User: The target is a DUF1573 domain-containing protein from Alistipes. Where does this antibody Fv sit on it?

Target: MHGSTDTLRFGRLGSGEIAVLRFQLENTSAKPLVILSTQRSCGCISLDHDAQPLAPGQARTLEMTFDSRGEYGWQLKRMDLILSGARKPLRIFVEADIE

Starting Fv: VH: EVQLVQSGAEVKKPGASVKVSCKASGYTFTSYSIHWVRQAPGQGLEWIGGIYLRPGRPIYRRKFQGRVTMTADTSTSTVYMELSSLRSEDTAVYYCARDDYDGLDYWGQGTLVTVSS VL: DVQVTQSPSSLSASVGDRVTITCRSSQSLDDSNIISEFSWYLHKPGKAPQLLIYEISKRASGVPDRFSGSGSGTDFTLTISSLQPEDFATYYCMQEYLNSYTFGQGTKVEIK

Co-folded model of the target and the binder:
Amino acid sequence: MHGSTDTLRFGRLGSGEIAVLRFQLENTSAKPLVILSTQRSCGCISLDHDAQPLAPGQARTLEMTFDSRGEYGWQLKRMDLILSGARKPLRIFVEADIE
Amino acid sequence: EVQLVQSGAEVKKPGASVKVSCKASGYTFTSYSIHWVRQAPGQGLEWIGGIYLRPGRPIYRRKFQGRVTMTADTSTSTVYMELSSLRSEDTAVYYCARDDYDGLDYWGQGTLVTVSS
Amino acid sequence: DVQVTQSPSSLSASVGDRVTITCRSSQSLDDSNIISEFSWYLHKPGKAPQLLIYEISKRASGVPDRFSGSGSGTDFTLTISSLQPEDFATYYCMQEYLNSYTFGQGTKVEIK
């Protein structure tokens, strides 16, 4: 259910900049996948999602938003996706360098 | 089968540096972070920092910022912690521990670092 | 940085006693949208620490059911319902917040 996209690197941002990165969520399981909820290490990141099931073998593009207001220097944030049928959340790291 | 095997005890003089290794086995090395925790004589556990292997980036406790460097070699499944400008209060047993975000579930055997003149 | 205050610093107990250890954090864990973690560890001299409880109340693999964790907000409790001879050790709580880990000062549980 994850791979090289488990870390989203926003690169260098100006303070106050709001940036978006897109990534793929792929259902590699044999059952429909639903994002039940999200949890984050900071209100500065957000991820919109819907409750539509993702069929086995299908992928969906998601958008991670980083709001750099009040952040400075190198930042590592974390977004946990709570997934149907999974024991552990899918953890996505979010990385940026705020100037 | 999960194992974290640390390098042996070290004796150092004040002002020197020490580098402790932690070799992991029995699991997918890059799926977990590795954290360093120490215990000085008569003291409790103190977190030093951790390295997140997928981003390949460490996070350090503020107290140690500027004196500690954590690195990893994925080809040998080994994490290193280097502590510089050693003082007598750095005398401690240093542990590495694995975290999959459900607590520090497996620990190395510990490495005694003694700083004395 | 998060501050975690653990009490008591030590206690004496007999086999069969119910033991309660508390931790108070300067950072509340009540926000369901924020990642946080609260865990408990057992540490005996000459051995590495051992994870007992994670996610506030979940027992780690192989941990007996006499160990239970509870809490919310800033206040967290480890309970040993009936102390056994192997339970005499030092116990630590730990909070993770923003990829930073803070241990309580420890509670030494000694034979009375």

Model: It covers strands and loops bearing basic R40, R78, K88 and R91 and hydrophobic W74, L76 and F93. These structures and all outcomes are predictions, with no binding measurements behind them. HC and LC mark the binder's heavy and light chains, each numbered sequentially, and the parent sequence is the best design so far.

User: LC I35, in CDR-L1, lies against target Q39, R40, S41, R78 and D80, with a backbone hydrogen bond to R40. Following LC I35Y, how does the candidate compare with the parent sequence?

Model: It is predicted to bind worse. No reliable pose emerges, but a tyrosine ring may be too bulky for such close surroundings.

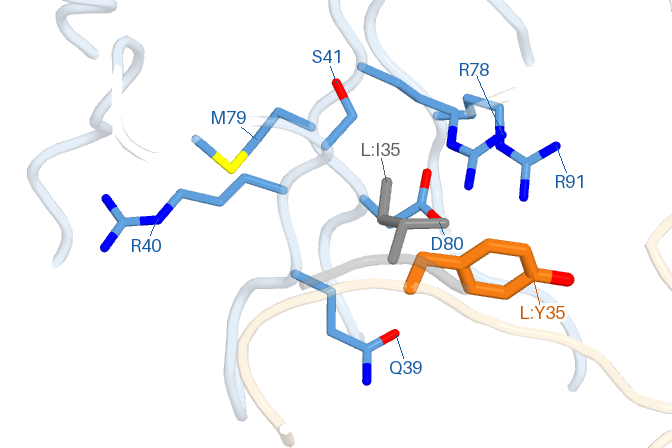
LC I35Y near target Q39, R40, S41, R78 and D80, with the old side chain gray, the new one orange and target residues blue. Throughout, dashed lines are the polar contacts of just the one model drawn; the text goes by what most predictions agree on, which may be fewer bonds.

User: Does LC I35E, at the same spot, favour binding or disfavour it?

Model: The prediction disfavours it and leaves the pose uncertain. Despite the nearby arginines, glutamate may be costly to bury beside target D80.

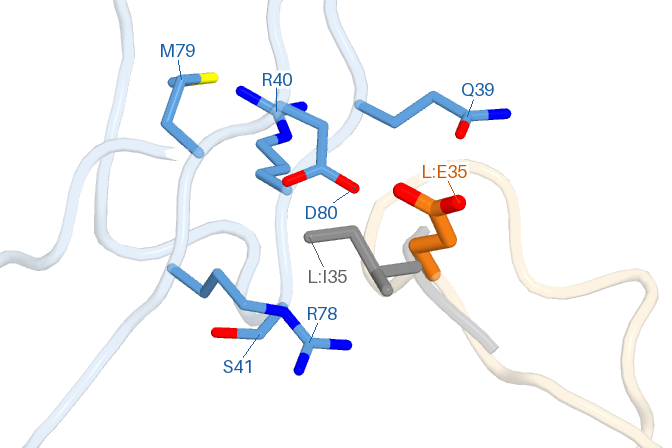
LC I35E laid onto the parent's pose, near target R40, R78 and D80.

User: HC Y52, in CDR-H2, rests on target L76 and F93. In what direction, if any, would HC Y52V move binding?

Model: Downward, as modelled. The new contacts are unresolved, but valine is probably too short to span that hydrophobic patch.

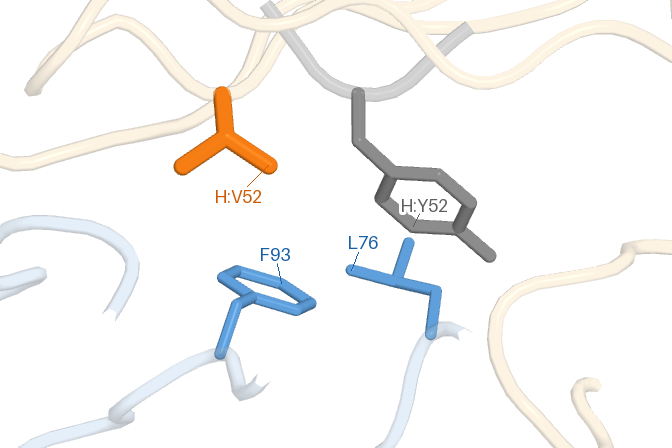
HC Y52V with target L76 and F93.

User: HC D100, in CDR-H3, forms a salt bridge with target K88. How would binding shift with HC D100T?

Model: It is expected to weaken. The Fv has no dependable placement, and losing the charge that pairs with the lysine is a plausible cause.

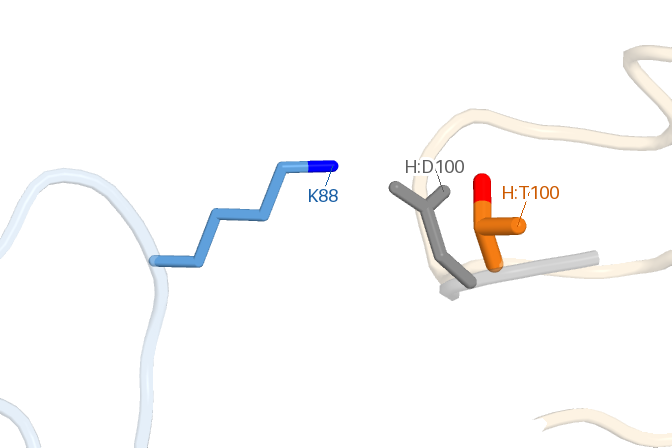
HC D100T with target K88.

User: LC L98, in CDR-L3, touches target S41. Does LC L98Y weaken binding?

Model: Yes, in the prediction it does, so the starting design remains the parent sequence. The pose is uncertain; the larger ring may not fit against this target loop.

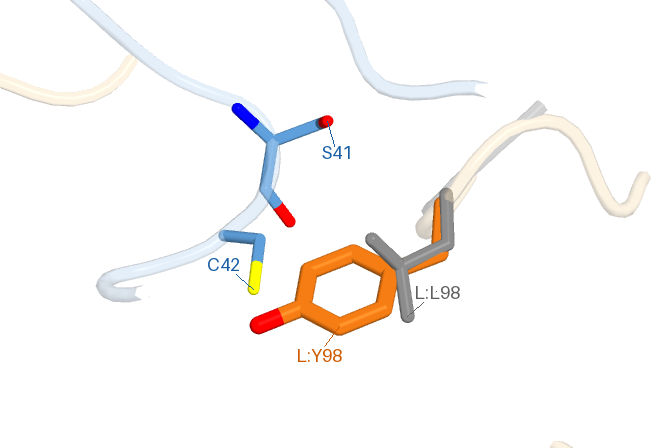
LC L98Y laid onto the parent's pose, near target S41 and C42.

User: Next door, LC N99 hydrogen-bonds to target R78. Following LC N99T, how does the candidate compare with the parent sequence?

Model: It is predicted to bind better, and the mutation is kept. Threonine packs against target R78 in place of the hydrogen bond. Elsewhere, HC Y52 loses target L76, HC D102 loses its bridge to target K88, and LC S32 loses its hydrogen bond to target Q39. The contacts alone do not explain the gain.

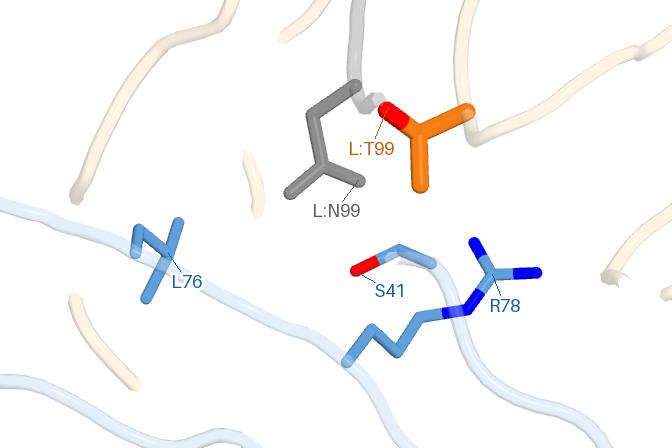
LC N99T with target S41, L76 and R78.

User: LC I34, in CDR-L1, only grazes target Q39 and R40. Does LC I34Y favour binding or disfavour it?

Model: It favours it, as computed, and joins the parent sequence. Tyrosine lies against target R40 and C42, while HC I59 gains packing with target L76 and HC D100 with target K88. The broad ring probably reaches surface that isoleucine leaves uncovered.

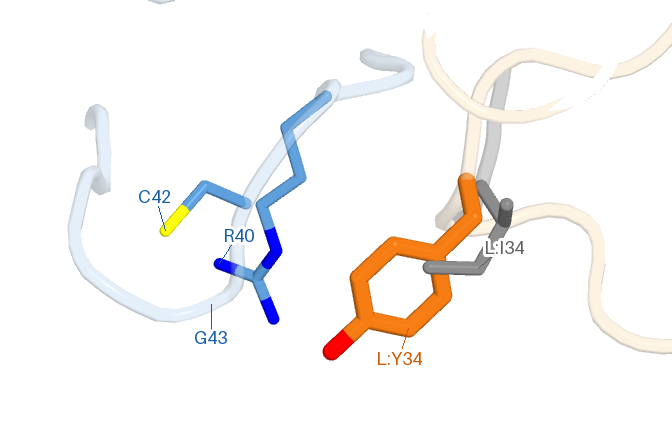
LC I34Y with target R40, C42 and G43.

User: LC E37, in the same loop, has no consistent target contact. In what direction, if any, would LC E37N move binding?

Model: Upward, by prediction, so it is carried forward. Asparagine makes no lasting contact either, so the reason is unclear. Removing the charge might influence the loop's shape.

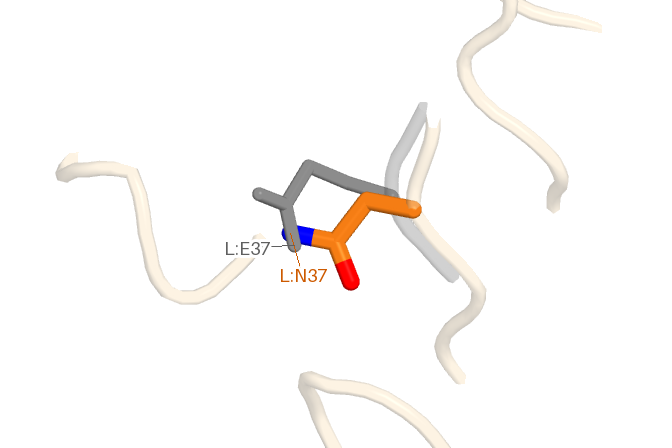
LC E37N, with no target residue close enough to draw.

User: HC R57, in CDR-H2, lies across target W74 and L76 and forms a salt bridge with E95. How would binding shift with HC R57Y?

Model: Predicted binding stays about the same, and the parent sequence keeps arginine. Tyrosine retains the packing on target W74 and L76 without the bridge, so its aromatic surface may compensate for the lost charge pair.

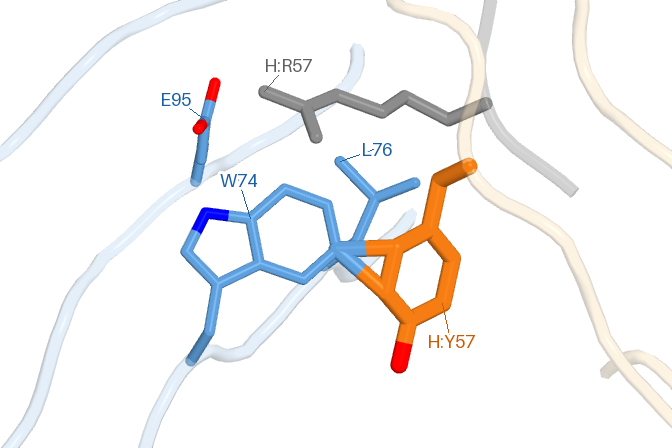
HC R57Y with target W74, L76 and E95.

User: HC Y52 now hydrogen-bonds to target R78 and rests on F93. Does HC Y52R weaken binding?

Model: Yes, predicted binding falls sharply, with no trustworthy pose. Arginine brings positive charge near target R78 and, like valine, removes a ring that seems well suited to this patch.

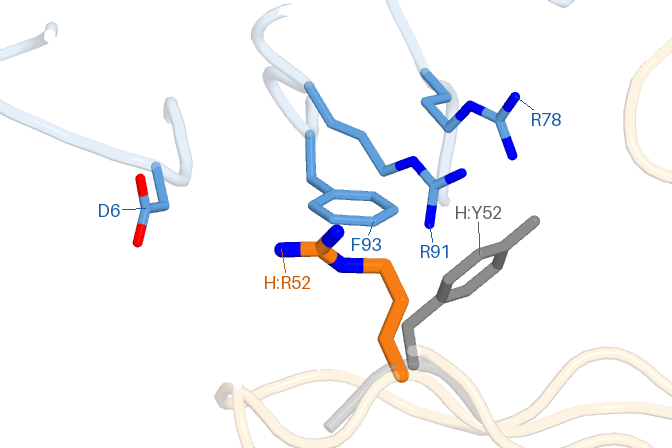
HC Y52R laid onto the parent's pose, near target D6, R78, R91 and F93.

User: HC R57 still meets target W74, L76 and E95. Following HC R57T, how does the candidate compare with the parent sequence?

Model: It is modelled as binding worse. Threonine still touches target W74 and L76, but loses the salt bridge and probably offers too little surface to compensate as tyrosine might.

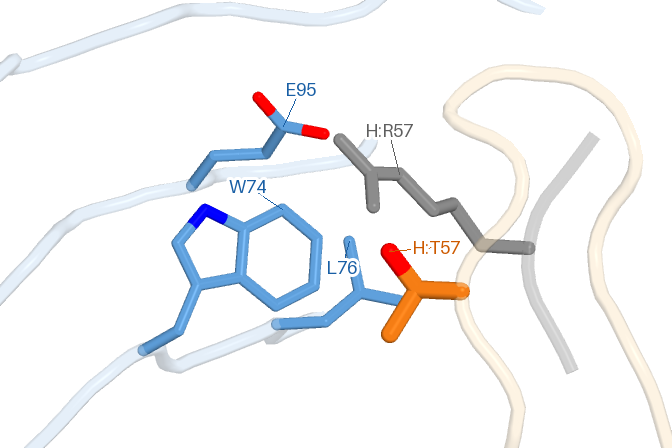
HC R57T with target W74, L76 and E95.

User: LC I35 remains nestled among target Q39, R40, S41, R78 and D80. Does LC I35R favour binding or disfavour it?

Model: The prediction strongly disfavours it and gives no reliable placement. Target R40 and R78 may repel the added charge. Taken with tyrosine and glutamate, this suggests a need for a compact, nonpolar side chain.

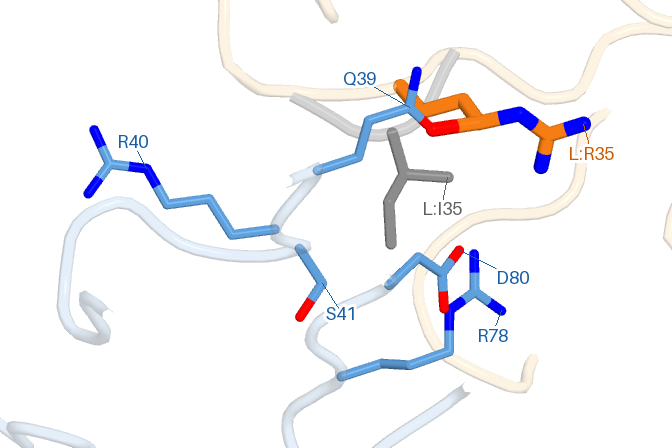
LC I35R with target Q39, R40, S41, R78 and D80.

User: HC S33, in CDR-H1, just brushes target R91. In what direction, if any, would HC S33D move binding?

Model: Upward, as computed, making this candidate the parent sequence. Aspartate forms a salt bridge with target R91. That pairing apparently outweighs the loss of HC R54's packing and salt bridge with target D6.

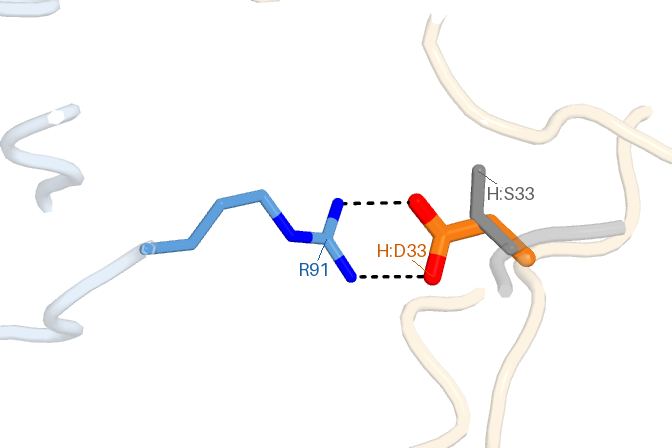
HC S33D with target R91.

User: With HC D33 now paired to target R91, how would binding shift under HC D33F?

Model: It is expected to weaken greatly, so aspartate stays. Phenylalanine contacts target R78, R91 and F93, and LC T99 picks up packing with target R78. However, the R91 bridge disappears, as does one between HC D100 and target R87. Charge pairing seems to matter more here than added packing.

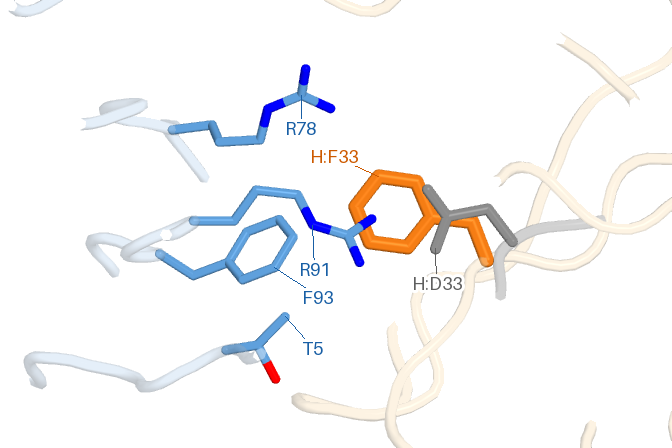
HC D33F with target R78, R91 and F93.

User: HC P55, in CDR-H2, sits against target F93. Does HC P55L weaken binding?

Model: Yes, according to the prediction, so proline stays. Leucine reaches both target L76 and F93, but HC R57 loses its own contact with L76. Leucine may displace that neighbour, or the loop may need proline's rigidity.

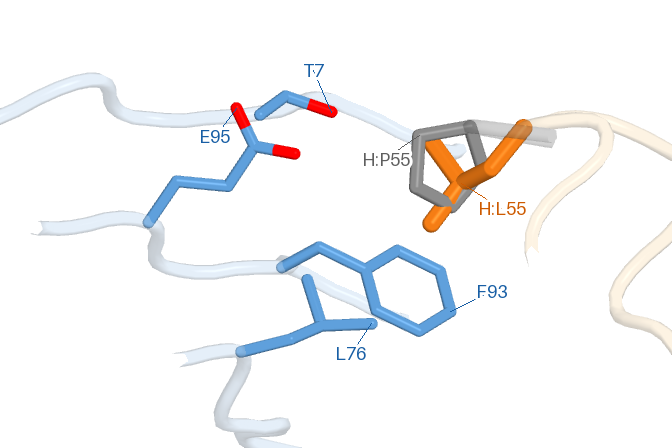
HC P55L with target L76, F93 and E95.

User: Which design comes out best overall?

Model: HC S33D + LC I34Y + LC E37N + LC N99T, which is predicted to bind far better than the start and has a confidently modelled interface.

Final Fv: VH: EVQLVQSGAEVKKPGASVKVSCKASGYTFTSYDIHWVRQAPGQGLEWIGGIYLRPGRPIYRRKFQGRVTMTADTSTSTVYMELSSLRSEDTAVYYCARDDYDGLDYWGQGTLVTVSS VL: DVQVTQSPSSLSASVGDRVTITCRSSQSLDDSNYISNFSWYLHKPGKAPQLLIYEISKRASGVPDRFSGSGSGTDFTLTISSLQPEDFATYYCMQEYLTSYTFGQGTKVEIK

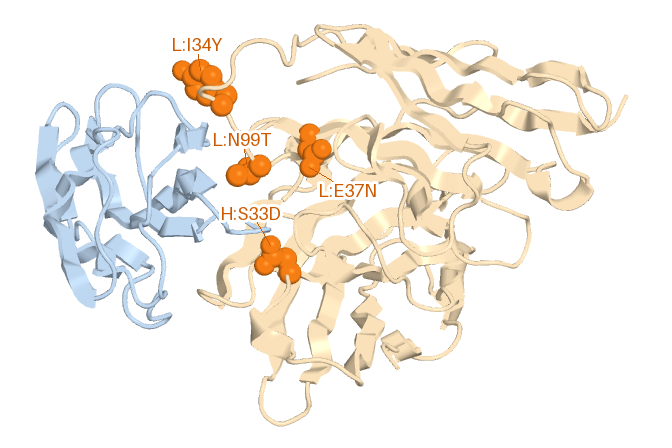
The whole final complex, with the target pale blue, the binder pale orange and side chains that differ from the start as orange spheres.

User: What does this target want from a binder?

Model: The predictions favour acidic side chains facing its basic residues. In the final design, HC D33 pairs with target R91, HC D100 with target R87 and K88, HC D102 with target R87, and LC E96 with target R78.

On the target's W74, L76 and F93 patch, they favour tyrosine at HC 52, proline at HC 55, and arginine or tyrosine at HC 57. Around target R40 and S41, they favour aliphatic LC I35 and LC L98 with an aromatic ring at LC 34, while LC N33 and LC I35 hydrogen-bond to the target backbone. Asparagine at LC 37 and threonine at LC 99 also help, though neither has a steady contact in the final model.

The predictions argue against a ring or a charge at LC 35, tyrosine at LC 98, valine or arginine at HC 52, leucine at HC 55, threonine at HC 57, and giving up the aspartate at HC 33 or HC 100.